# Editing a minibinder against a Micrococcales restriction endonuclease

The target was a restriction endonuclease from Micrococcales, possibly just one domain of it.

Target sequence: MTAEETQELGREGVAIIKRWLEATTFIELPFDAYNNTLDCVQPHLNGRKTFDLKGHFLVGKKEPIVVECKRYSSPGGQYAEFQHFLAIAYSSSIKELDDLGGIRARHFLWVTYHPFNLTNWTQLETRDQMVKALEEHPEYLQGRDIDEDLVRAISSRIMVLVFNPKQEALSLTRSELNLFRVHIDRKADSL

Starting binder: MTFQELLKLLFMLFNQLAILLNNGDIDTDEIIEYFVKIADTLGDDDSEDFKKRSKKAVKNGDEDGILDIFKEAQVKLYEKIEKA

The two are predicted to dock like this:
């Protein structure tokens, strides 16, 4: 498989995830790494990371979000890359605090087509997993101590999604959610 | 509940659906526990009815009924998130 074919499969996979997230959640993702590379760059203490998608929530405080989309043929390397993702999420958040003087409450979403641990996937979003990632990859700290309050705040904004292509057809869109609410109310009345 | 807590529950919903789709088999205990958790956490007026319908659909292996319960849970979480 050529490099161009591999990149096109990655681009298509990212586009599907973007479409699904925008249709079914409260996330708008106007930037992708293939068309808006510089917009998807997040600096951290040890350099910078280009995420696959960037945007924000449409509700609440409209907090920013970055998305990493993973399409592995096997689970062997995914956990190691996920550890880097956790460490980068912490490191980037600290860099933003340093550079901007405040916390932007950025969310970090890991979307994977190939679940590497379906029975324990919720444990991947824990404080302990972020601490482990930072301890195993201390370059992302650049000499700083791990701040437990920041770990708590940042890990609460880590989200892991397992994507199945059938989910797009089986999930309600925001438009359908509004119509479905009207229909549910009618059924409840008739029962 | 905070916006973050509601968002985590919504994403847990999507992951439970993905687990069902990926495995092809229903893990009845996990799905029932999740739907009970949603109902208890949200505390809506219909929470006991929701739990009963969820348990019945899962125990009967009613795939269409389980998908309807997922969609209903999505509506509940969507409404809470919009108000958060």
């Amino acid at each position: 498989m050529t490099a161009e074919e591999t990149q096109e499969l990655g681009r298509e996979g990212v586009a599907i995830i973007k479409r699904w997230l925008e249709a079914t959640t409260f996330i708008e993702l106007p930037f992708d790494a293939y068309n808006n590379t510089l917009d998807c760059v997040q600096p951290h203490l040890n350099g910078r990371k280009t995420f696959d998608l960037k945007g924000h929530f449409l509700v609440g405080k409209k907090e920013p979000i970055v998305v990493e989309c993973k399409r592995y043929s096997s689970p062997g390397g995914q956990y190691a890359e996920f550890q880097h993702f956790l460490a980068i999420a912490y490191s980037s958040s600290i860099k933003e605090l340093d550079d901007l003087g405040g916390i932007r409450a950025r969310h970090f979403l890991w979307v994977t087509y190939h679940p590497f641990n379906l029975t324990n996937w919720t444990q991947l979003e824990t404080r302990d997993q972020m601490v482990k990632a930072l301890e195993e990859h201390p370059e992302y700290l650049q000499g700083r101590d791990i701040d437990e309050d920041l770990v708590r705040a940042i890990s609460s904004r880590i989200m892991v999604l397992v994507f199945n292509p059938k989910q797009e057809a089986l999930s309600l869109t925001r438009s359908e959610l509004n119509l479905f609410r009207v229909h549910i109310d009618r059924k409840a009345d008739s029962l | 509940m905070t916006f973050q807590e509601l968002l985590k529950l919504l994403f847990m919903l999507f992951n439970q659906l993905a687990i069902l789709l990926n495995n092809g088999d229903i893990d009845t205990d996990e799905i029932i526990e999740y739907f009970v958790k949603i109902a208890d956490t949200l505390g809506d007026d219909d929470s006991e009815d929701f739990k009963k319908r969820s348990k019945k659909a899962v125990k009967n292996g009613d795939e269409d009924g389980i998908l309807d319960i997922f969609k209903e849970a999505q509506v509940k979480l969507y409404e809470k998130i919009e108000k958060a």

Every structure and outcome here came from computer prediction, and none from experiment.

## N22H

Our first design, N22H, ranked about the same as the starting binder, which remained the parent. On binder helix 1, asparagine had hydrogen-bonded to target N164. Histidine instead packed against target N164 and P115, apparently an even trade.

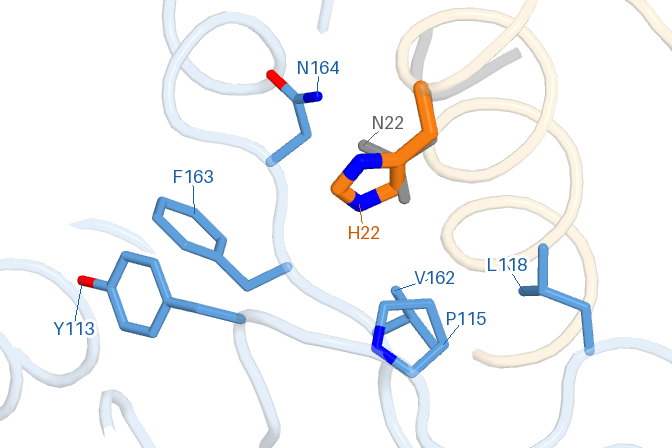
N22H near target P115 and N164, with the old side chain gray, the new one orange and target residues blue. Each close-up shows one of several predicted models, with close polar atoms joined by dashes; the description keeps to bonds found in a majority of the models.

## L21F

Next door, L21F was predicted to be harmless, and we kept the parent. Leucine had nestled among target N164, K166, Q167 and L170. Phenylalanine kept only the L170 packing, but the binder's backbone at positions 18 and 21 now hydrogen-bonded to target N164, perhaps compensating.

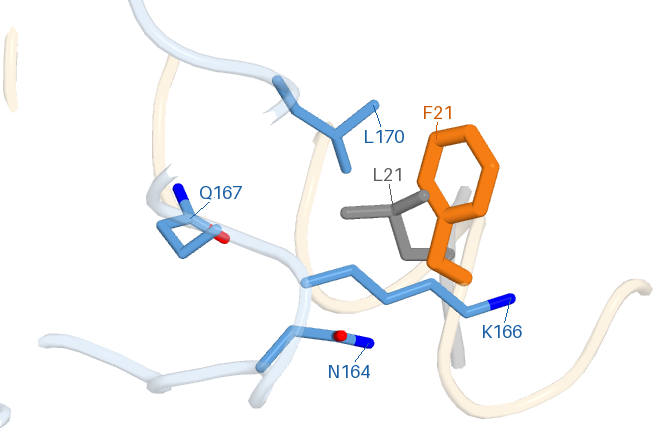
L21F beside target N164, K166, Q167 and L170.

## Q16I

Q16I was expected to enhance affinity, and it became the parent. This helix 1 glutamine had only grazed target W121, and isoleucine made no lasting contact. Elsewhere, binder N22 began packing against target P115. The helix may have settled differently, but the contacts did not really explain the gain.

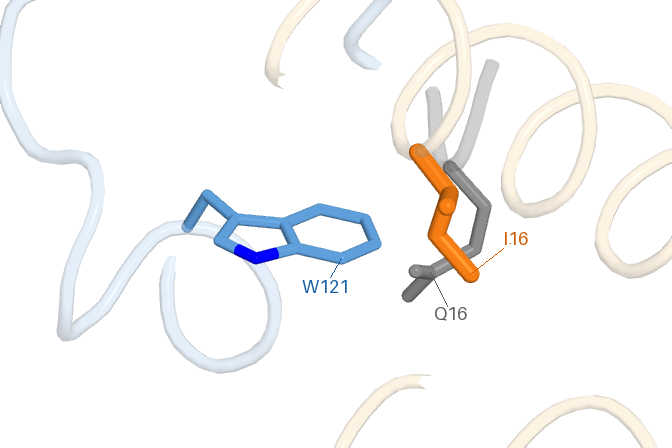
Q16I near target W121.

## I19Y

With I19Y, the ranking hardly moved, so the parent stayed. Isoleucine, on helix 1, had rested against target L118 and W121. Tyrosine gave up W121, packed against target P115, N117, L118 and V162, and hydrogen-bonded to the backbone of target F116. Broader contact did not amount to a predicted advantage.

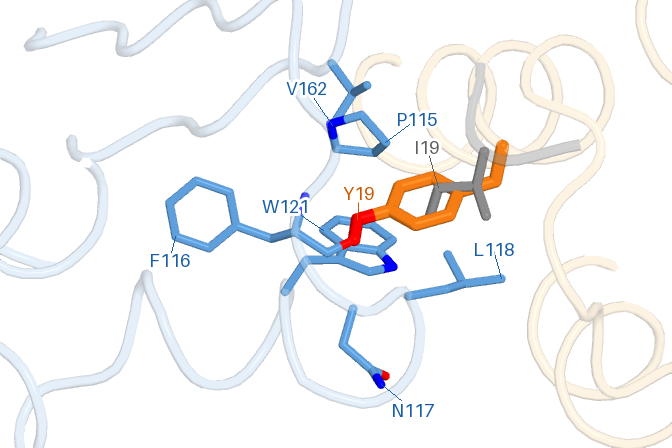
I19Y with target P115, F116, N117, L118, W121 and V162.

## M12E

M12E left predicted affinity about where it was and was not retained. Methionine on helix 1 had leaned on target W121, whereas glutamate lay against target T122, and binder N22 lost touch with target P115. Tolerance of a charge suggested that position 12 lay at the rim of the interface.

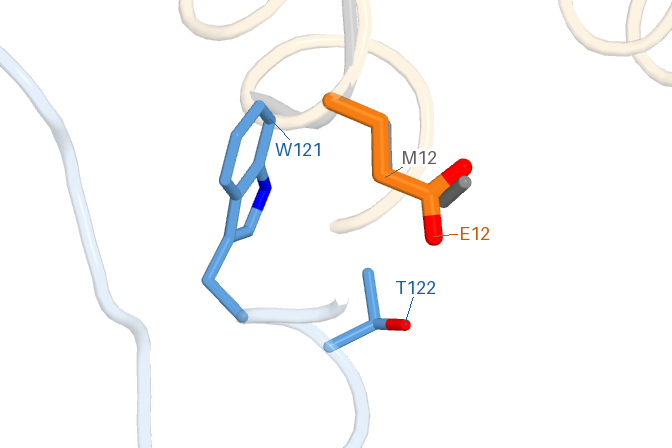
M12E beside target W121 and T122.

## F11Y

F11Y was a poorer predicted binder, and we dropped it. Phenylalanine, midway along helix 1, had packed against target T25 and the hydrophobic strand residues L109, M159 and L161. Tyrosine found no stable contact, and the binder adopted a different pose. Burying a hydroxyl without a partner is costly, so this greasy site probably could not accommodate one.

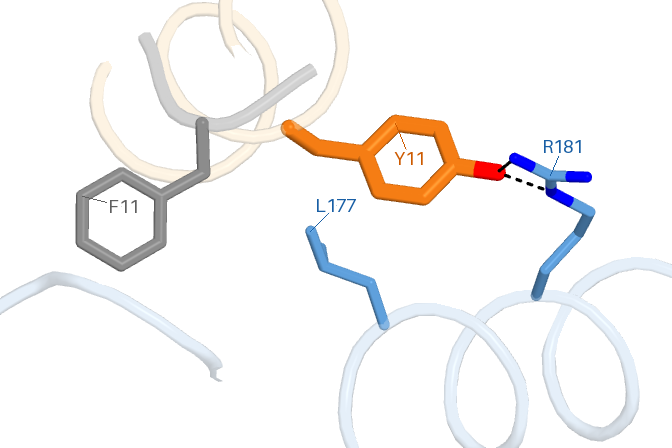
F11Y with target L177 and R181, the old binder laid onto the new pose.

## Q4I+F14W+D46R+Y78F

The design Q4I+F14W+D46R+Y78F ranked worse, leaving the parent in place. On helix 1, isoleucine replaced a loosely engaged glutamine and packed against target F57 and H107, while W14 kept the contacts with target W20 and Q167 and added T24. Position 46, on helix 3, stayed clear of the target, and F78, on helix 4, added target R181.

Meanwhile, binder L7, M12 and L17 lost their packing against target M159, W121 and Q167, respectively. Helix 1 may have been displaced, though we could not blame any single edit.

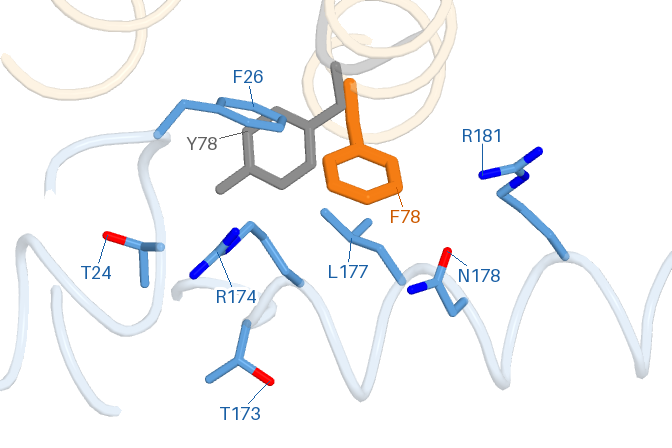
Y78F, one of this design's edits, near target F26, R174, L177 and R181.

## Y78F

Alone, Y78F was predicted to be harmless, and the parent was unchanged. The ring still lay against target F26, R174 and L177 and also reached R181, while binder N22 lost target P115. The hydroxyl thus seemed dispensable, and the previous setback probably involved the other edits.

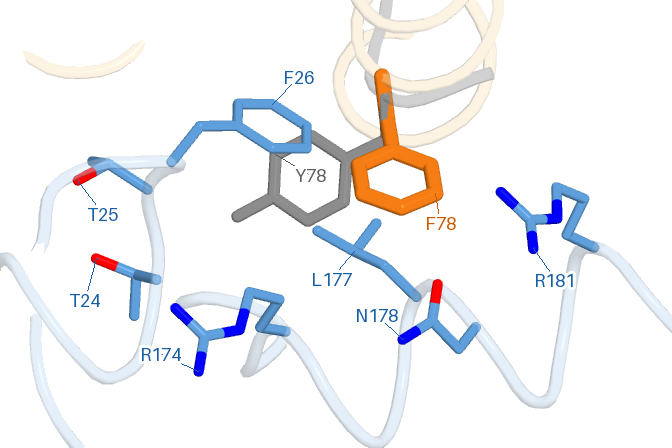
Y78F among target F26, R174, L177 and R181.

## L21W

L21W was expected to reduce affinity and was set aside. Tryptophan kept leucine's packing against target N164, K166 and L170 but lost Q167. Phenylalanine had lost that contact too, yet gained backbone hydrogen bonds that were absent here. The larger indole may simply have fitted less well.

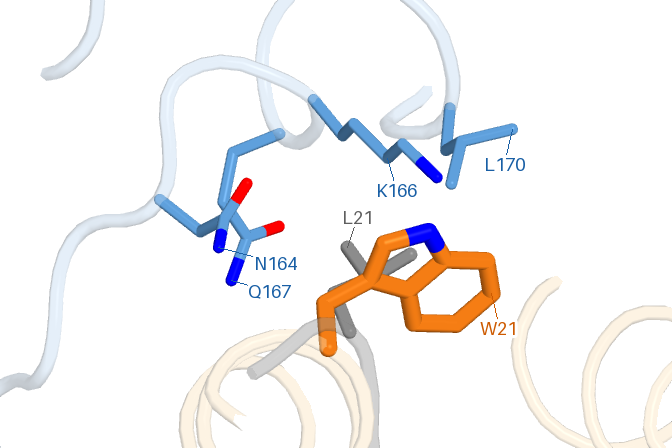
L21W beside target N164, K166, Q167 and L170.

## Q4N

Q4N was a better predicted binder and took over as the parent. In the outgoing parent, this glutamine near the start of helix 1 had merely brushed target E63, H107, S156 and R157. Asparagine hydrogen-bonded to target S156, although binder K8 lost its packing against target M159. One methylene shorter, the side chain plausibly held its amide in a better place.

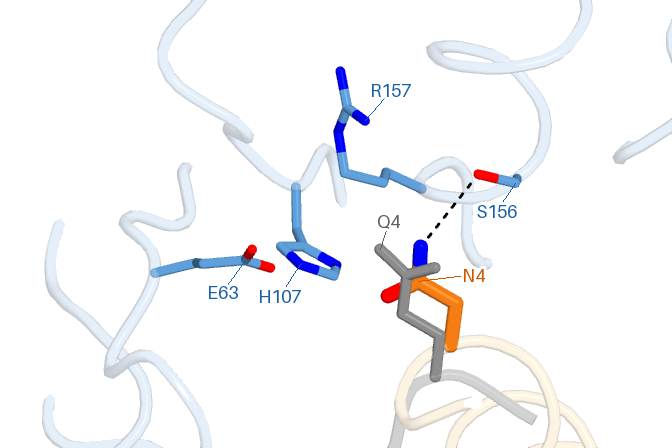
Q4N near target E63, H107, S156 and R157.

## I81Y

I81Y ranked worse, so we did not carry it forward. Both side chains packed against target F26 from the end of helix 4, but contacts shifted on helix 1. Binder F3, N4 and L7 gained packing against target F26, H107 and I27, respectively. However, binder N4 lost its hydrogen bond to target S156, and binder K8 lost both that serine and its bond to the target S155 backbone. The bulkier ring may have nudged helix 1 off these polar anchors.

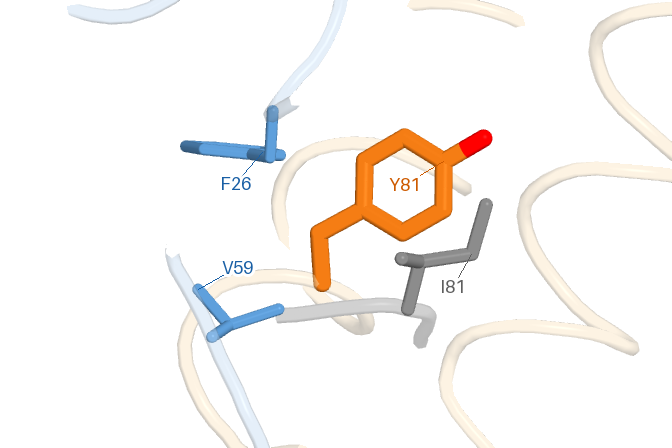
I81Y beside target F26 and V59.

## V75I

V75I made no appreciable difference to the ranking and was not kept. On helix 4, isoleucine retained target L177 and exchanged F180 for L172. Binder K8 regained target M159, and binder Y34 reached target T122. Either branched side chain seemed to suit this hydrophobic patch.

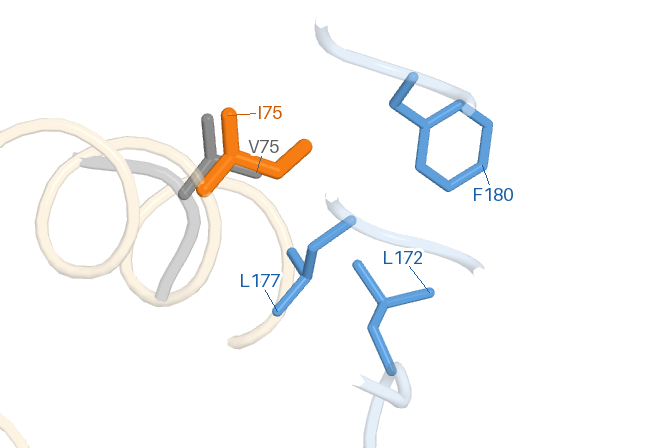
V75I among target L172, L177 and F180.

## F14Y+N15H+I19M+K71I

F14Y+N15H+I19M+K71I was expected to be a weaker binder, and the parent stood. Y14 added a hydrogen bond to the backbone of target T24, and I71, on helix 4, packed against target L172 as lysine had. But H15 lost asparagine's hydrogen bonds to the backbone of target V160 and V162, and M19 left target W121 and scarcely reached L118. The bond from binder N4 to target S156 also vanished.

An amide can both donate to and accept from an exposed strand edge, which made N15H a reasonable suspect, though it was never tested alone.

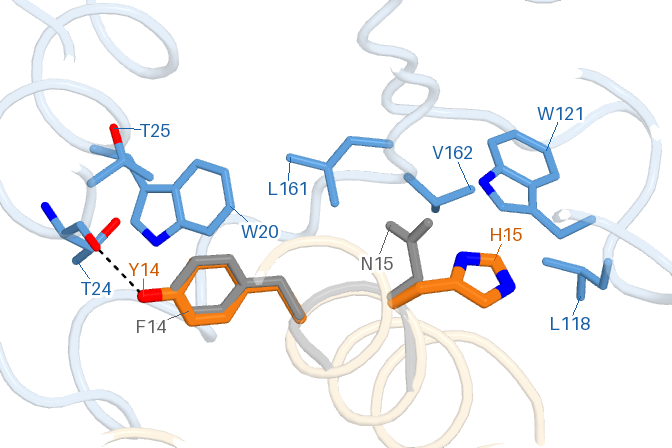
F14Y and N15H near target W20, T24, W121, L161 and V162.

## N23H+Y34F+F70H+Q74M

Together, N23H+Y34F+F70H+Q74M were predicted to be harmful, and we discarded them. Binder loop position 23 remained out of contact, and F34, on helix 2, still packed against target W121. On helix 4, H70 lost target S171, and M74 traded a hydrogen bond to the target L172 backbone for packing against L177. Binder L67 also let go of target L170. A looser hold on this stretch could explain the result, without singling out an edit.

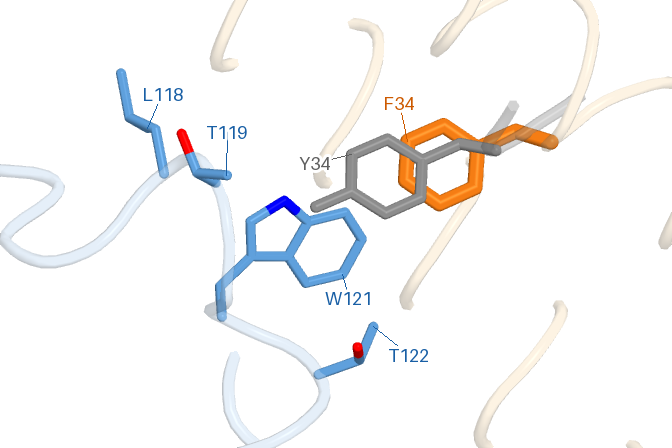
Y34F, one of this design's edits, near target L118, T119, W121 and T122.

## L9A+I19Y+G24A+Y78L

L9A+I19Y+G24A+Y78L was expected to be a stronger binder and became the new parent. Binder positions 9, on helix 1, and 24, in a loop, made no steady contact before or after. Y19 again hydrogen-bonded to the target F116 backbone and packed against P115 and V162, this time keeping W121 rather than L118. The smaller L78 held target F26 and L177 but released R174.

Elsewhere, binder F14 gained target T25 and L161, while binder F3 lost target V59 and binder I81 lost target F26. Since I19Y alone had been neutral in an earlier parent, we could credit only the combination.

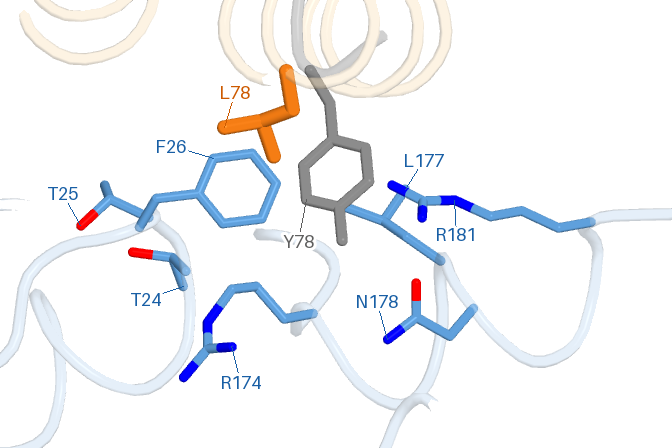
Y78L, one of this design's edits, near target F26, R174 and L177.

## V75I

In this parent, V75I again left predicted affinity essentially unchanged, so valine stayed. Isoleucine extended the packing from target L177 to L172 and F180, while binder Y34 lost a hydrogen bond to the target T119 backbone. The extra carbon seemed tolerated but unnecessary.

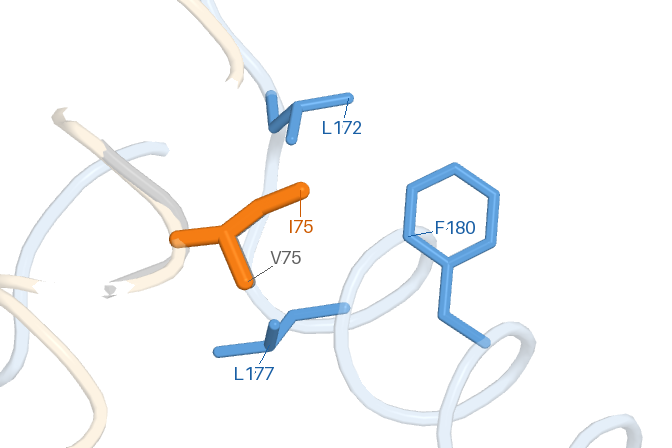
V75I beside target L172, L177 and F180.

## What the target wanted

The best design carried Q4N+L9A+Q16I+I19Y+G24A+Y78L. It ranked far better than the start, and its interface was predicted with confidence.

Final binder: MTFNELLKALFMLFNILAYLLNNADIDTDEIIEYFVKIADTLGDDDSEDFKKRSKKAVKNGDEDGILDIFKEAQVKLLEKIEKA

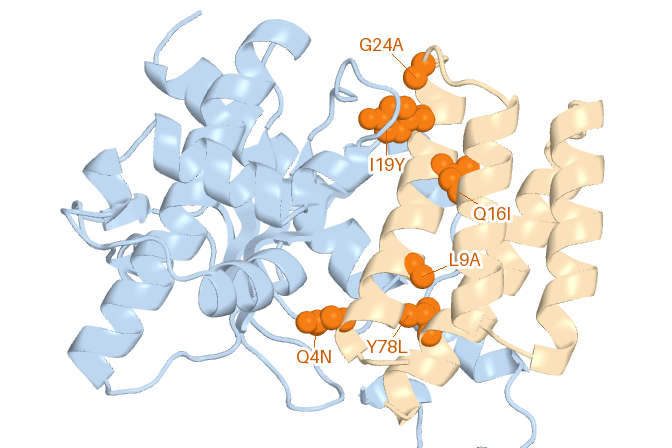
The whole final complex, with the target pale blue, the binder pale orange and side chains that differ from the start as orange spheres.

The predictions favored a hydrophobic face on helix 1: binder F3 and L7 against target F57, binder F11 against target L109, M159 and L161, and binder F14 against target W20. Polar anchors flanked it, with binder N4 bonding to target H107 and S156, binder K8 forming a salt bridge with target E125, and binder N15 bonding to the backbone of target V160 and V162. Binder position 19 accepted isoleucine or tyrosine, and position 21 leucine or phenylalanine.

On helix 4, the models supported nonpolar side chains at binder positions 67, 75 and 78, covering target L170, L177 and F26. Binder Q74 bonded to the target backbone, and binder E82 paired with target R181.

The predictions argued against a hydroxyl on binder F11, tryptophan at position 21 and tyrosine at position 81. More tentatively, since those edits came in groups, they favored leaving binder N15, F70 and Q74 alone.